# Swapping interface residues in an antibody against a TGS domain

The starting design was an antibody Fv whose heavy chain (HC) and light chain (LC) both rested against the TGS domain of threonine--tRNA ligase from *Corynebacterium diphtheriae*. All structures and binding effects described here were a prediction model's estimates, presumably plausible but never measured.

Target: MAHLIEAAPNPHQPFVVTAGVAVGAAMRELELPNKGPEAIVCVKDSEGTLRDLSFVPEQDSKFTPVP

Starting design: VH: QVQLVQSGAEVKKPGASVKVSCKAFGYTFTKHAIHWVRQAPGQGLEWVGWIVIGYDKARYAQKFQGRVTMTRDTSISTAYMELSRLRSDDTAVYYCARSGPGGEIYFDSWGQGTMVTVSS VL: DIQMTQSPSSVSASVGDRVTIACQASQYINKHLNWYQQRPGKAPQLLIYKASTLQSGVPSRFSGSGSGTDFTLTINSLQPEDFATYYCQQDDDLPLTFGGGTKLEIK

Here is the predicted structure of the unmutated complex.
Amino acid sequence: MAHLIEAAPNPHQPFVVTAGVAVGAAMRELELPNKGPEAIVCVKDSEGTLRDLSFVPEQDSKFTPVP
Amino acid sequence: QVQLVQSGAEVKKPGASVKVSCKAFGYTFTKHAIHWVRQAPGQGLEWVGWIVIGYDKARYAQKFQGRVTMTRDTSISTAYMELSRLRSDDTAVYYCARSGPGGEIYFDSWGQGTMVTVSS
Amino acid sequence: DIQMTQSPSSVSASVGDRVTIACQASQYINKHLNWYQQRPGKAPQLLIYKASTLQSGVPSRFSGSGSGTDFTLTINSLQPEDFATYYCQQDDDLPLTFGGGTKLEIK
Repeated sequence: MAHLIEAAPNPHQPFVVTAGVAVGAAMRELELPNKGPEAIVCVKDSEGTLRDLSFVPEQDSKFTPVP
Repeated sequence: QVQLVQSGAEVKKPGASVKVSCKAFGYTFTKHAIHWVRQAPGQGLEWVGWIVIGYDKARYAQKFQGRVTMTRDTSISTAYMELSRLRSDDTAVYYCARSGPGGEIYFDSWGQGTMVTVSS
Repeated sequence: DIQMTQSPSSVSASVGDRVTIACQASQYINKHLNWYQQRPGKAPQLLIYKASTLQSGVPSRFSGSGSGTDFTLTINSLQPEDFATYYCQQDDDLPLTFGGGTKLEIK
């Protein structure tokens, strides 16, 4: 469903979301931060567009967490 | 069809708190974020923050951090904004607004607004 | 924070005129720019998103253009119901920010 592009886990590291999967579901699978001041509540897609965690891409897509 | 209906006007004293509700109709509540935007009398629009409904995650503009809480109750399709330690310069109309489809971040539907007046 | 500067702050025009409103971002925001109309005493309404895409139900006399830092909203053949305040808003980065507004008054 999702995978990191880099070898080591990093809360700002780009990740890929499979088509039809919500960004928030992918982030839970990757165990990205979801509490406190480091919690991730939105991402940027490969075109730089802000997307909230409800976004469901229609094709496999790369996202970068916004701190 | 899509409609956001907000609670009624509030008059508060400095130091009090206010909680504004925003009930959603005509769409799947959990598939959109709700933003809160305020407008002081005669002034422009100011973003207060947002909540991603489906994940119960909120983020606030820095000036409100520590004084604002955004929550929701999915069983009644209602979002809330609570602002504490009110000051006279918090006097404004508070709007809720729905994000665009599928996590896009423009406001495609707005509530009617809730006037919050803070006076001694 | 990305600052949005609108000009002019107000404009007077006659029915039938062509009016342009400018919006400038303090940094590159691609096409992540939206326009709203607010009639007196009413909530804002979305006119244009992604710089140039007309929201459903918005009359074709409204158009948007621009990319990067400079954007315009154009109203062709101004109608009496267009008497309102217009706001630009960037959605390129948090916090989301609005321009100061442009009040359109009919002569």

Numbering runs sequentially along each chain. Binder residues carry HC or LC, and unprefixed residues belong to the target.

In CDR-H3, HC I105 lay against L50 and R51, HC E104 formed a salt bridge with R51, and HC G103 shared a backbone hydrogen bond with D52. In CDR-H2, HC W50 covered V41, C42 and D52, while HC Y55 met G24, L53 and S54. LC H32 touched G48 and T49, and LC D92 paired with K44.

Each candidate was built from, and compared with, the best design so far, called the reference.

## HC G103K and HC E104Y

Predicted affinity decreased with HC G103K and HC E104Y. The original residues had bonded to D52 and R51, and tyrosine could not preserve the R51 salt bridge. That loss may have mattered, but the model found no reliable pose.

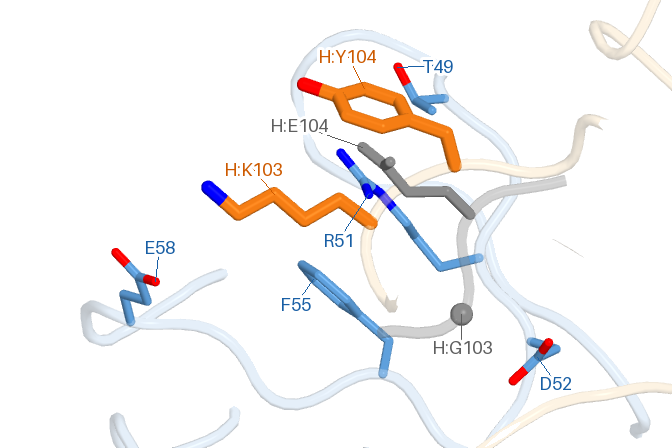
HC G103K and HC E104Y overlaid on the earlier pose near R51 and D52, with old side chains gray, new ones orange and target residues blue. In every panel, a dashed line is a polar contact in that particular model; the discussion ignores those that don't recur across predictions.

## HC I105R and LC D93Y

HC I105R with LC D93Y gave a poorer predicted binder. The isoleucine had rested on L50 and R51, while the aspartate grazed L50 and V66. Arginine might have repelled R51, although the candidate's placement was too uncertain to tell.

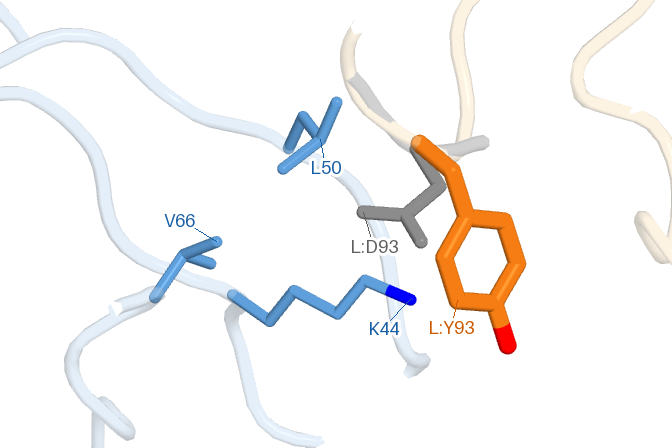
LC D93Y overlaid on the earlier pose near K44, L50 and V66.

## HC Y55T and HC G102Q

The model judged binding less likely after HC Y55T and HC G102Q. The glycine had only brushed F55, whereas the tyrosine had supplied broad packing and a hydrogen bond to the A25 backbone. Whether anything replaced these remained unknown without a dependable pose.

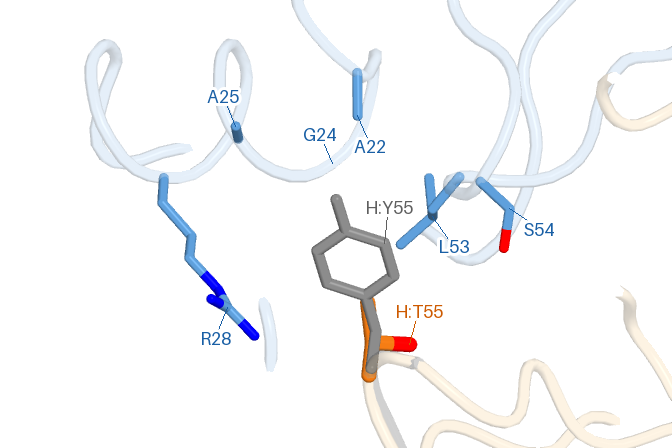
HC Y55T overlaid on the earlier pose near G24, A25, L53 and S54.

## HC G54D and HC S99K

HC G54D and HC S99K left predicted affinity about the same. HC D54, like the glycine, found no lasting partner. HC K99 pressed against D52, which serine had scarcely reached, but the backbone bond from HC G103 to D52 disappeared. Gains and losses may have balanced.

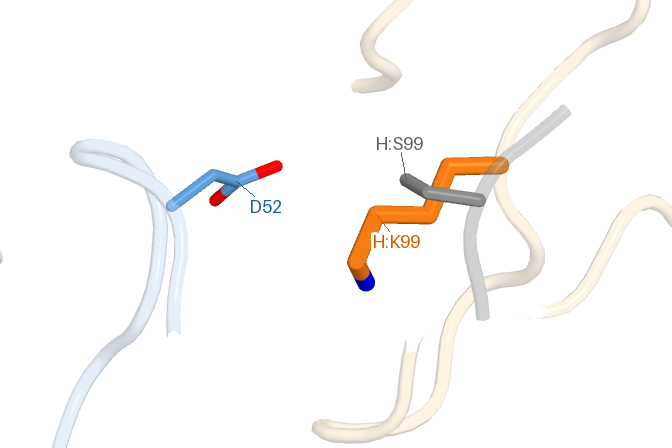
HC S99K beside D52.

## HC S99R and HC G102Q

The candidate with HC S99R and HC G102Q was a comparable predicted binder. Both positions had been marginal contacts; now arginine formed a salt bridge with D52 and the glutamine's backbone bonded to R51. HC G103 again lost its bond to D52, perhaps offsetting the charge pairing.

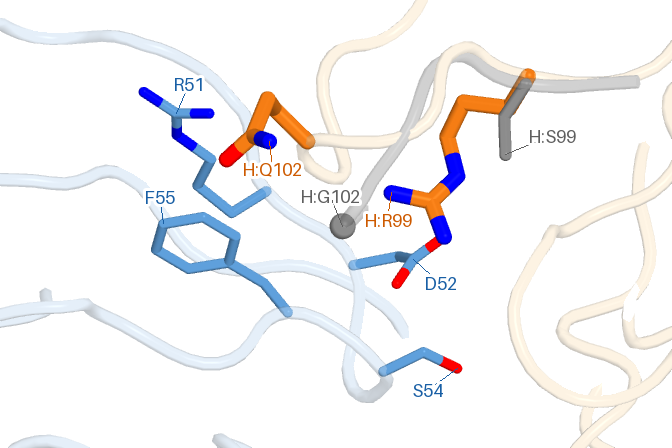
HC S99R and HC G102Q with R51, D52, S54 and F55.

## HC Y55I, HC G103E and LC D93W

Together, HC Y55I, HC G103E and LC D93W decreased predicted affinity. They removed the ring lying on G24 and L53, put an acid where glycine had bonded to acidic D52, and added bulk near L50 and V66. No trustworthy pose emerged to separate these possible causes.

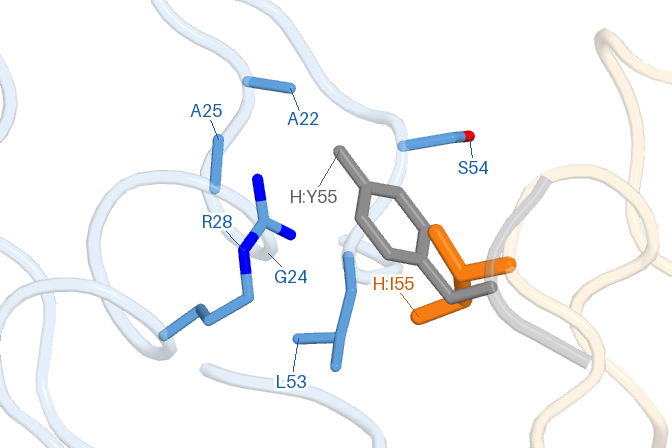
HC Y55I with G24, A25, L53 and S54.

## HC Y55H, HC G102H and HC G103N

With HC Y55H, HC G102H and HC G103N, binding was about as likely, by the model. HC H55 kept L53 and S54 but gave up G24 and A25. HC H102 leaned on F55, and HC N103 retained the backbone bond to D52 while adding hydrogen bonds. Glycine was therefore dispensable here, yet the starting design remained the reference.

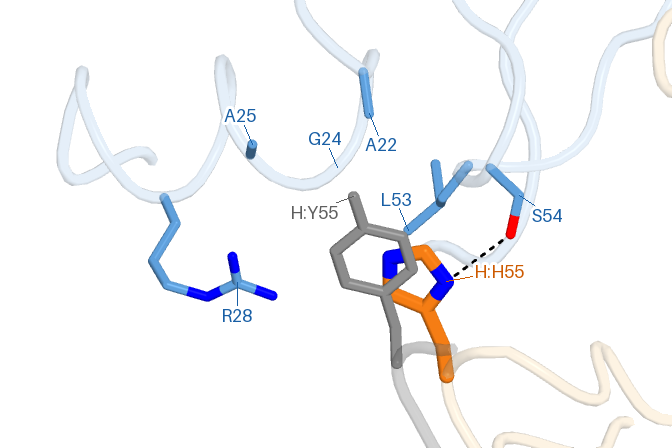
HC Y55H with G24, A25, L53 and S54.

## LC D92Q and LC L94P

Predicted affinity increased with LC D92Q and LC L94P, and this candidate became the reference. Glutamine kept the backbone bond to K44, while the salt bridge passed to neighboring LC D93. Proline lay against L50, whereas leucine had met C42. Its rigid, nonpolar ring may have settled the loop, though neither swap was tested alone.

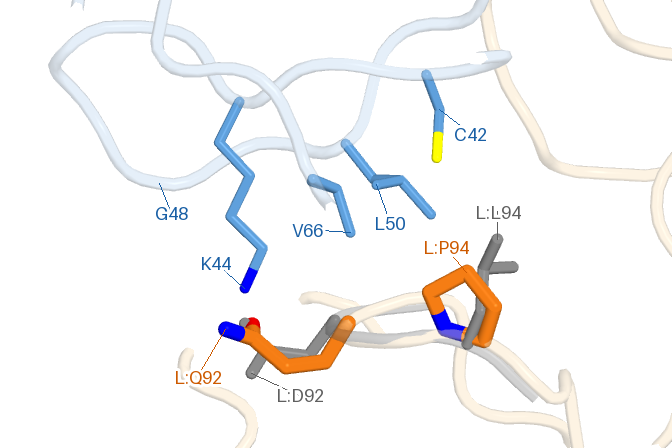
LC D92Q and LC L94P with C42, K44 and L50.

## HC P101S and LC D91N

HC P101S and LC D91N produced a better predicted binder, and both were kept. HC S101 had no stable target contact, like the proline before it, and LC N91 skimmed L50 as aspartate had. Elsewhere, HC K57 reached L53 and HC I105 left D52. These contacts did not explain the gain.

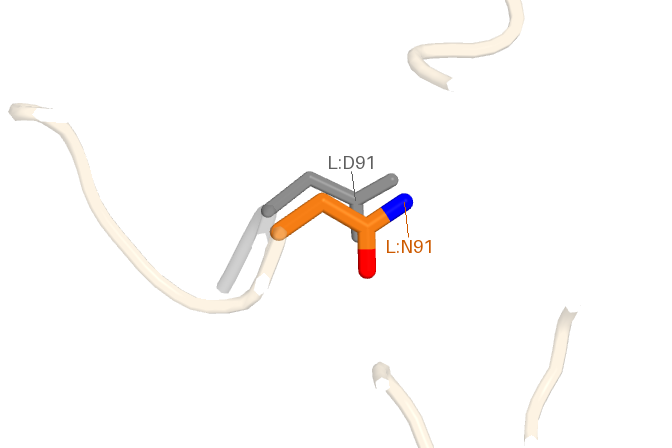
LC D91N, with no target residue near enough to draw.

## HC V52I and LC D93I

The model rated binding more likely with HC V52I and LC D93I, which were carried forward. HC I52 stayed against D52. LC I93 traded the K44 salt bridge for nonpolar contact with V66, while LC Q92 added a hydrogen bond to K44 and LC P94 reached C42. The loop plausibly gained hydrophobic packing while still giving the lysine a polar partner.

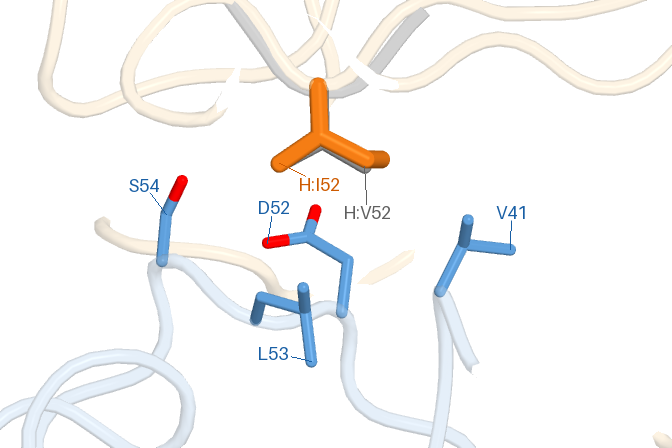
HC V52I with V41, D52, L53 and S54.

## HC W50I, HC G54E and HC Y55D

Combining HC W50I, HC G54E and HC Y55D increased predicted affinity and set a new reference. HC D55 exchanged tyrosine's packing for a salt bridge with R28, which HC E54, like the glycine, only grazed. HC I50 surrendered most of tryptophan's contact, but HC A33 now met D52, and HC I52 reached V41 and L53. Charge pairing and closer seating of neighbors may both have contributed.

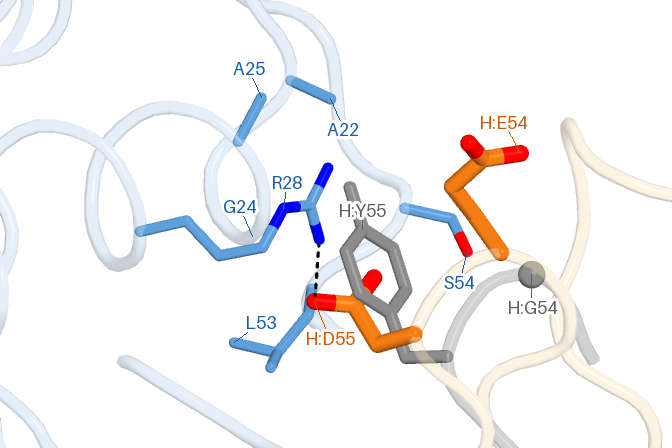
HC Y55D and HC G54E with G24, R28 and L53.

## HC I50W, LC N91D and LC Q92S

A poorer predicted binder resulted from HC I50W, LC N91D and LC Q92S. Tryptophan again covered V41, C42 and D52, but HC A33 and HC S99 lost their hold on D52, suggesting that the large ring displaced useful neighbors. LC S92 kept only the backbone bond to K44, another possible cost, while LC D91 remained peripheral.

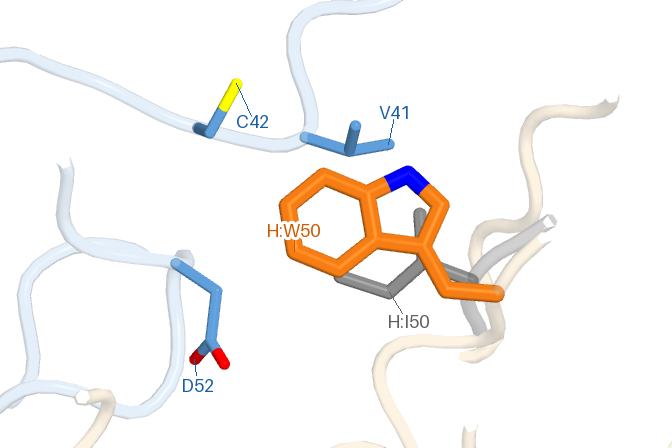
HC I50W with V41, C42 and D52.

## LC N30R and LC L96Y

Predicted affinity decreased sharply with LC N30R and LC L96Y. The asparagine had brushed E47, but arginine brought its positive charge close to K44. Tyrosine skimmed V41 and C42 instead of L50, and packing on N34, T49 and R51 was lost elsewhere. Repulsion, added bulk or both could have unsettled the interface.

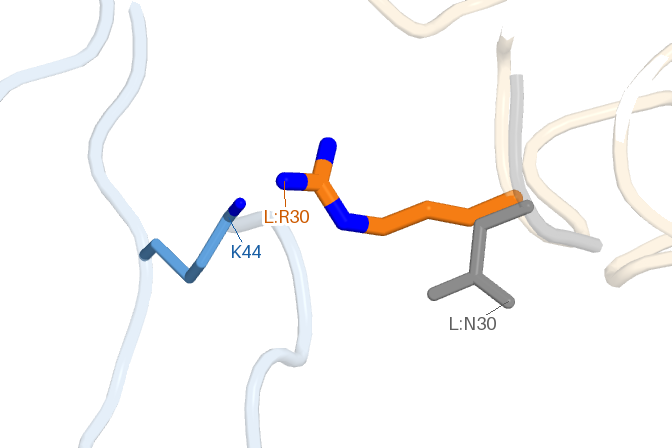
LC N30R near K44, with the old binder overlaid on the new pose.

## HC D55E and HC I105M

HC D55E and HC I105M made little difference to predicted affinity, so the reference stood. Glutamate preserved the R28 salt bridge and also touched G24. Methionine kept L50 and D52, exchanging R51 for C42. Both sites apparently tolerated a new shape with similar chemistry.

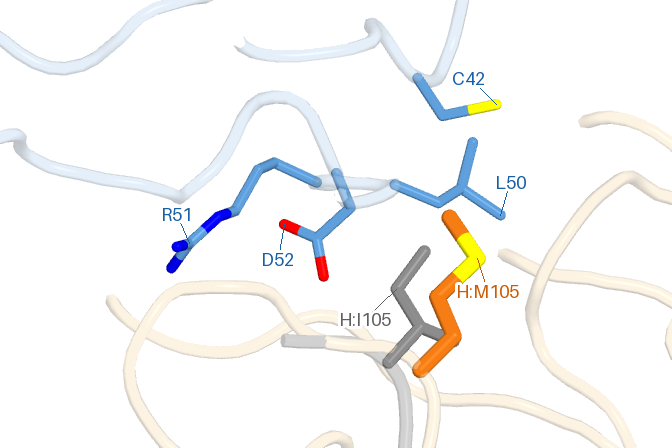
HC I105M with C42, L50, R51 and D52.

## HC A33D and HC D55Y

HC A33D with HC D55Y made binding far less likely, by the model. HC D33 hydrogen-bonded to S54 but set a negative charge against D52, where alanine had been neutral. Tyrosine recovered its packing at the expense of the R28 salt bridge. Both electrostatic changes could have hurt.

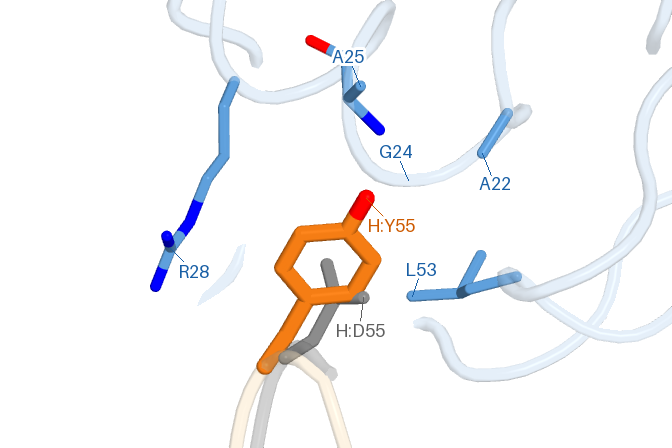
HC D55Y with G24, A25, R28 and L53.

## The final design and what the target favored

The best design, a far better predicted binder than the start, carried HC W50I, HC V52I, HC G54E, HC Y55D and HC P101S, together with LC D91N, LC D92Q, LC D93I and LC L94P. Its interface was modelled with confidence.

Final design: VH: QVQLVQSGAEVKKPGASVKVSCKAFGYTFTKHAIHWVRQAPGQGLEWVGIIIIEDDKARYAQKFQGRVTMTRDTSISTAYMELSRLRSDDTAVYYCARSGSGGEIYFDSWGQGTMVTVSS VL: DIQMTQSPSSVSASVGDRVTIACQASQYINKHLNWYQQRPGKAPQLLIYKASTLQSGVPSRFSGSGSGTDFTLTINSLQPEDFATYYCQQNQIPPLTFGGGTKLEIK

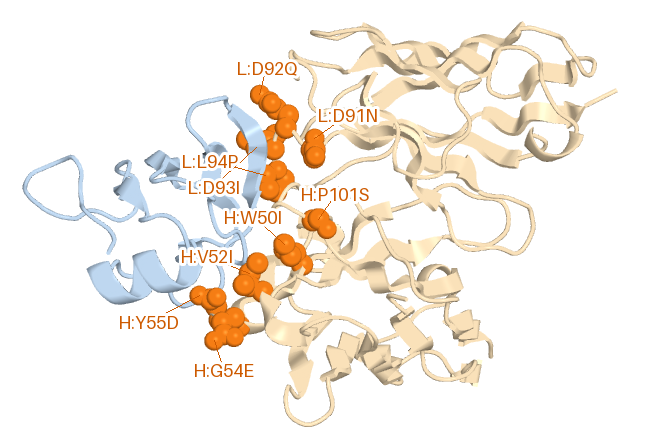
The final complex, with the target pale blue, the binder pale orange and side chains differing from the start as orange spheres.

The predictions favored medium-sized nonpolar side chains over V41 and the stretch from L50 to L53: isoleucine at HC 52, isoleucine or methionine at HC 105, and proline at LC 94. Small, neutral HC A33 and HC S99 suited D52, alongside isoleucine rather than tryptophan at HC 50.

Around this core, they favored an acid at HC 55 facing R28 and a hydrogen-bonding glutamine at LC 92 facing K44. HC K57, HC R59 and LC H32, never varied, bonded to the target's backbone.

Because swaps always came in groups, individual roles remained inferences. With that caution, the predictions argued against adding acids beside D52, adding positive charges near K44 or R51, or trading the R28 salt bridge for aromatic packing.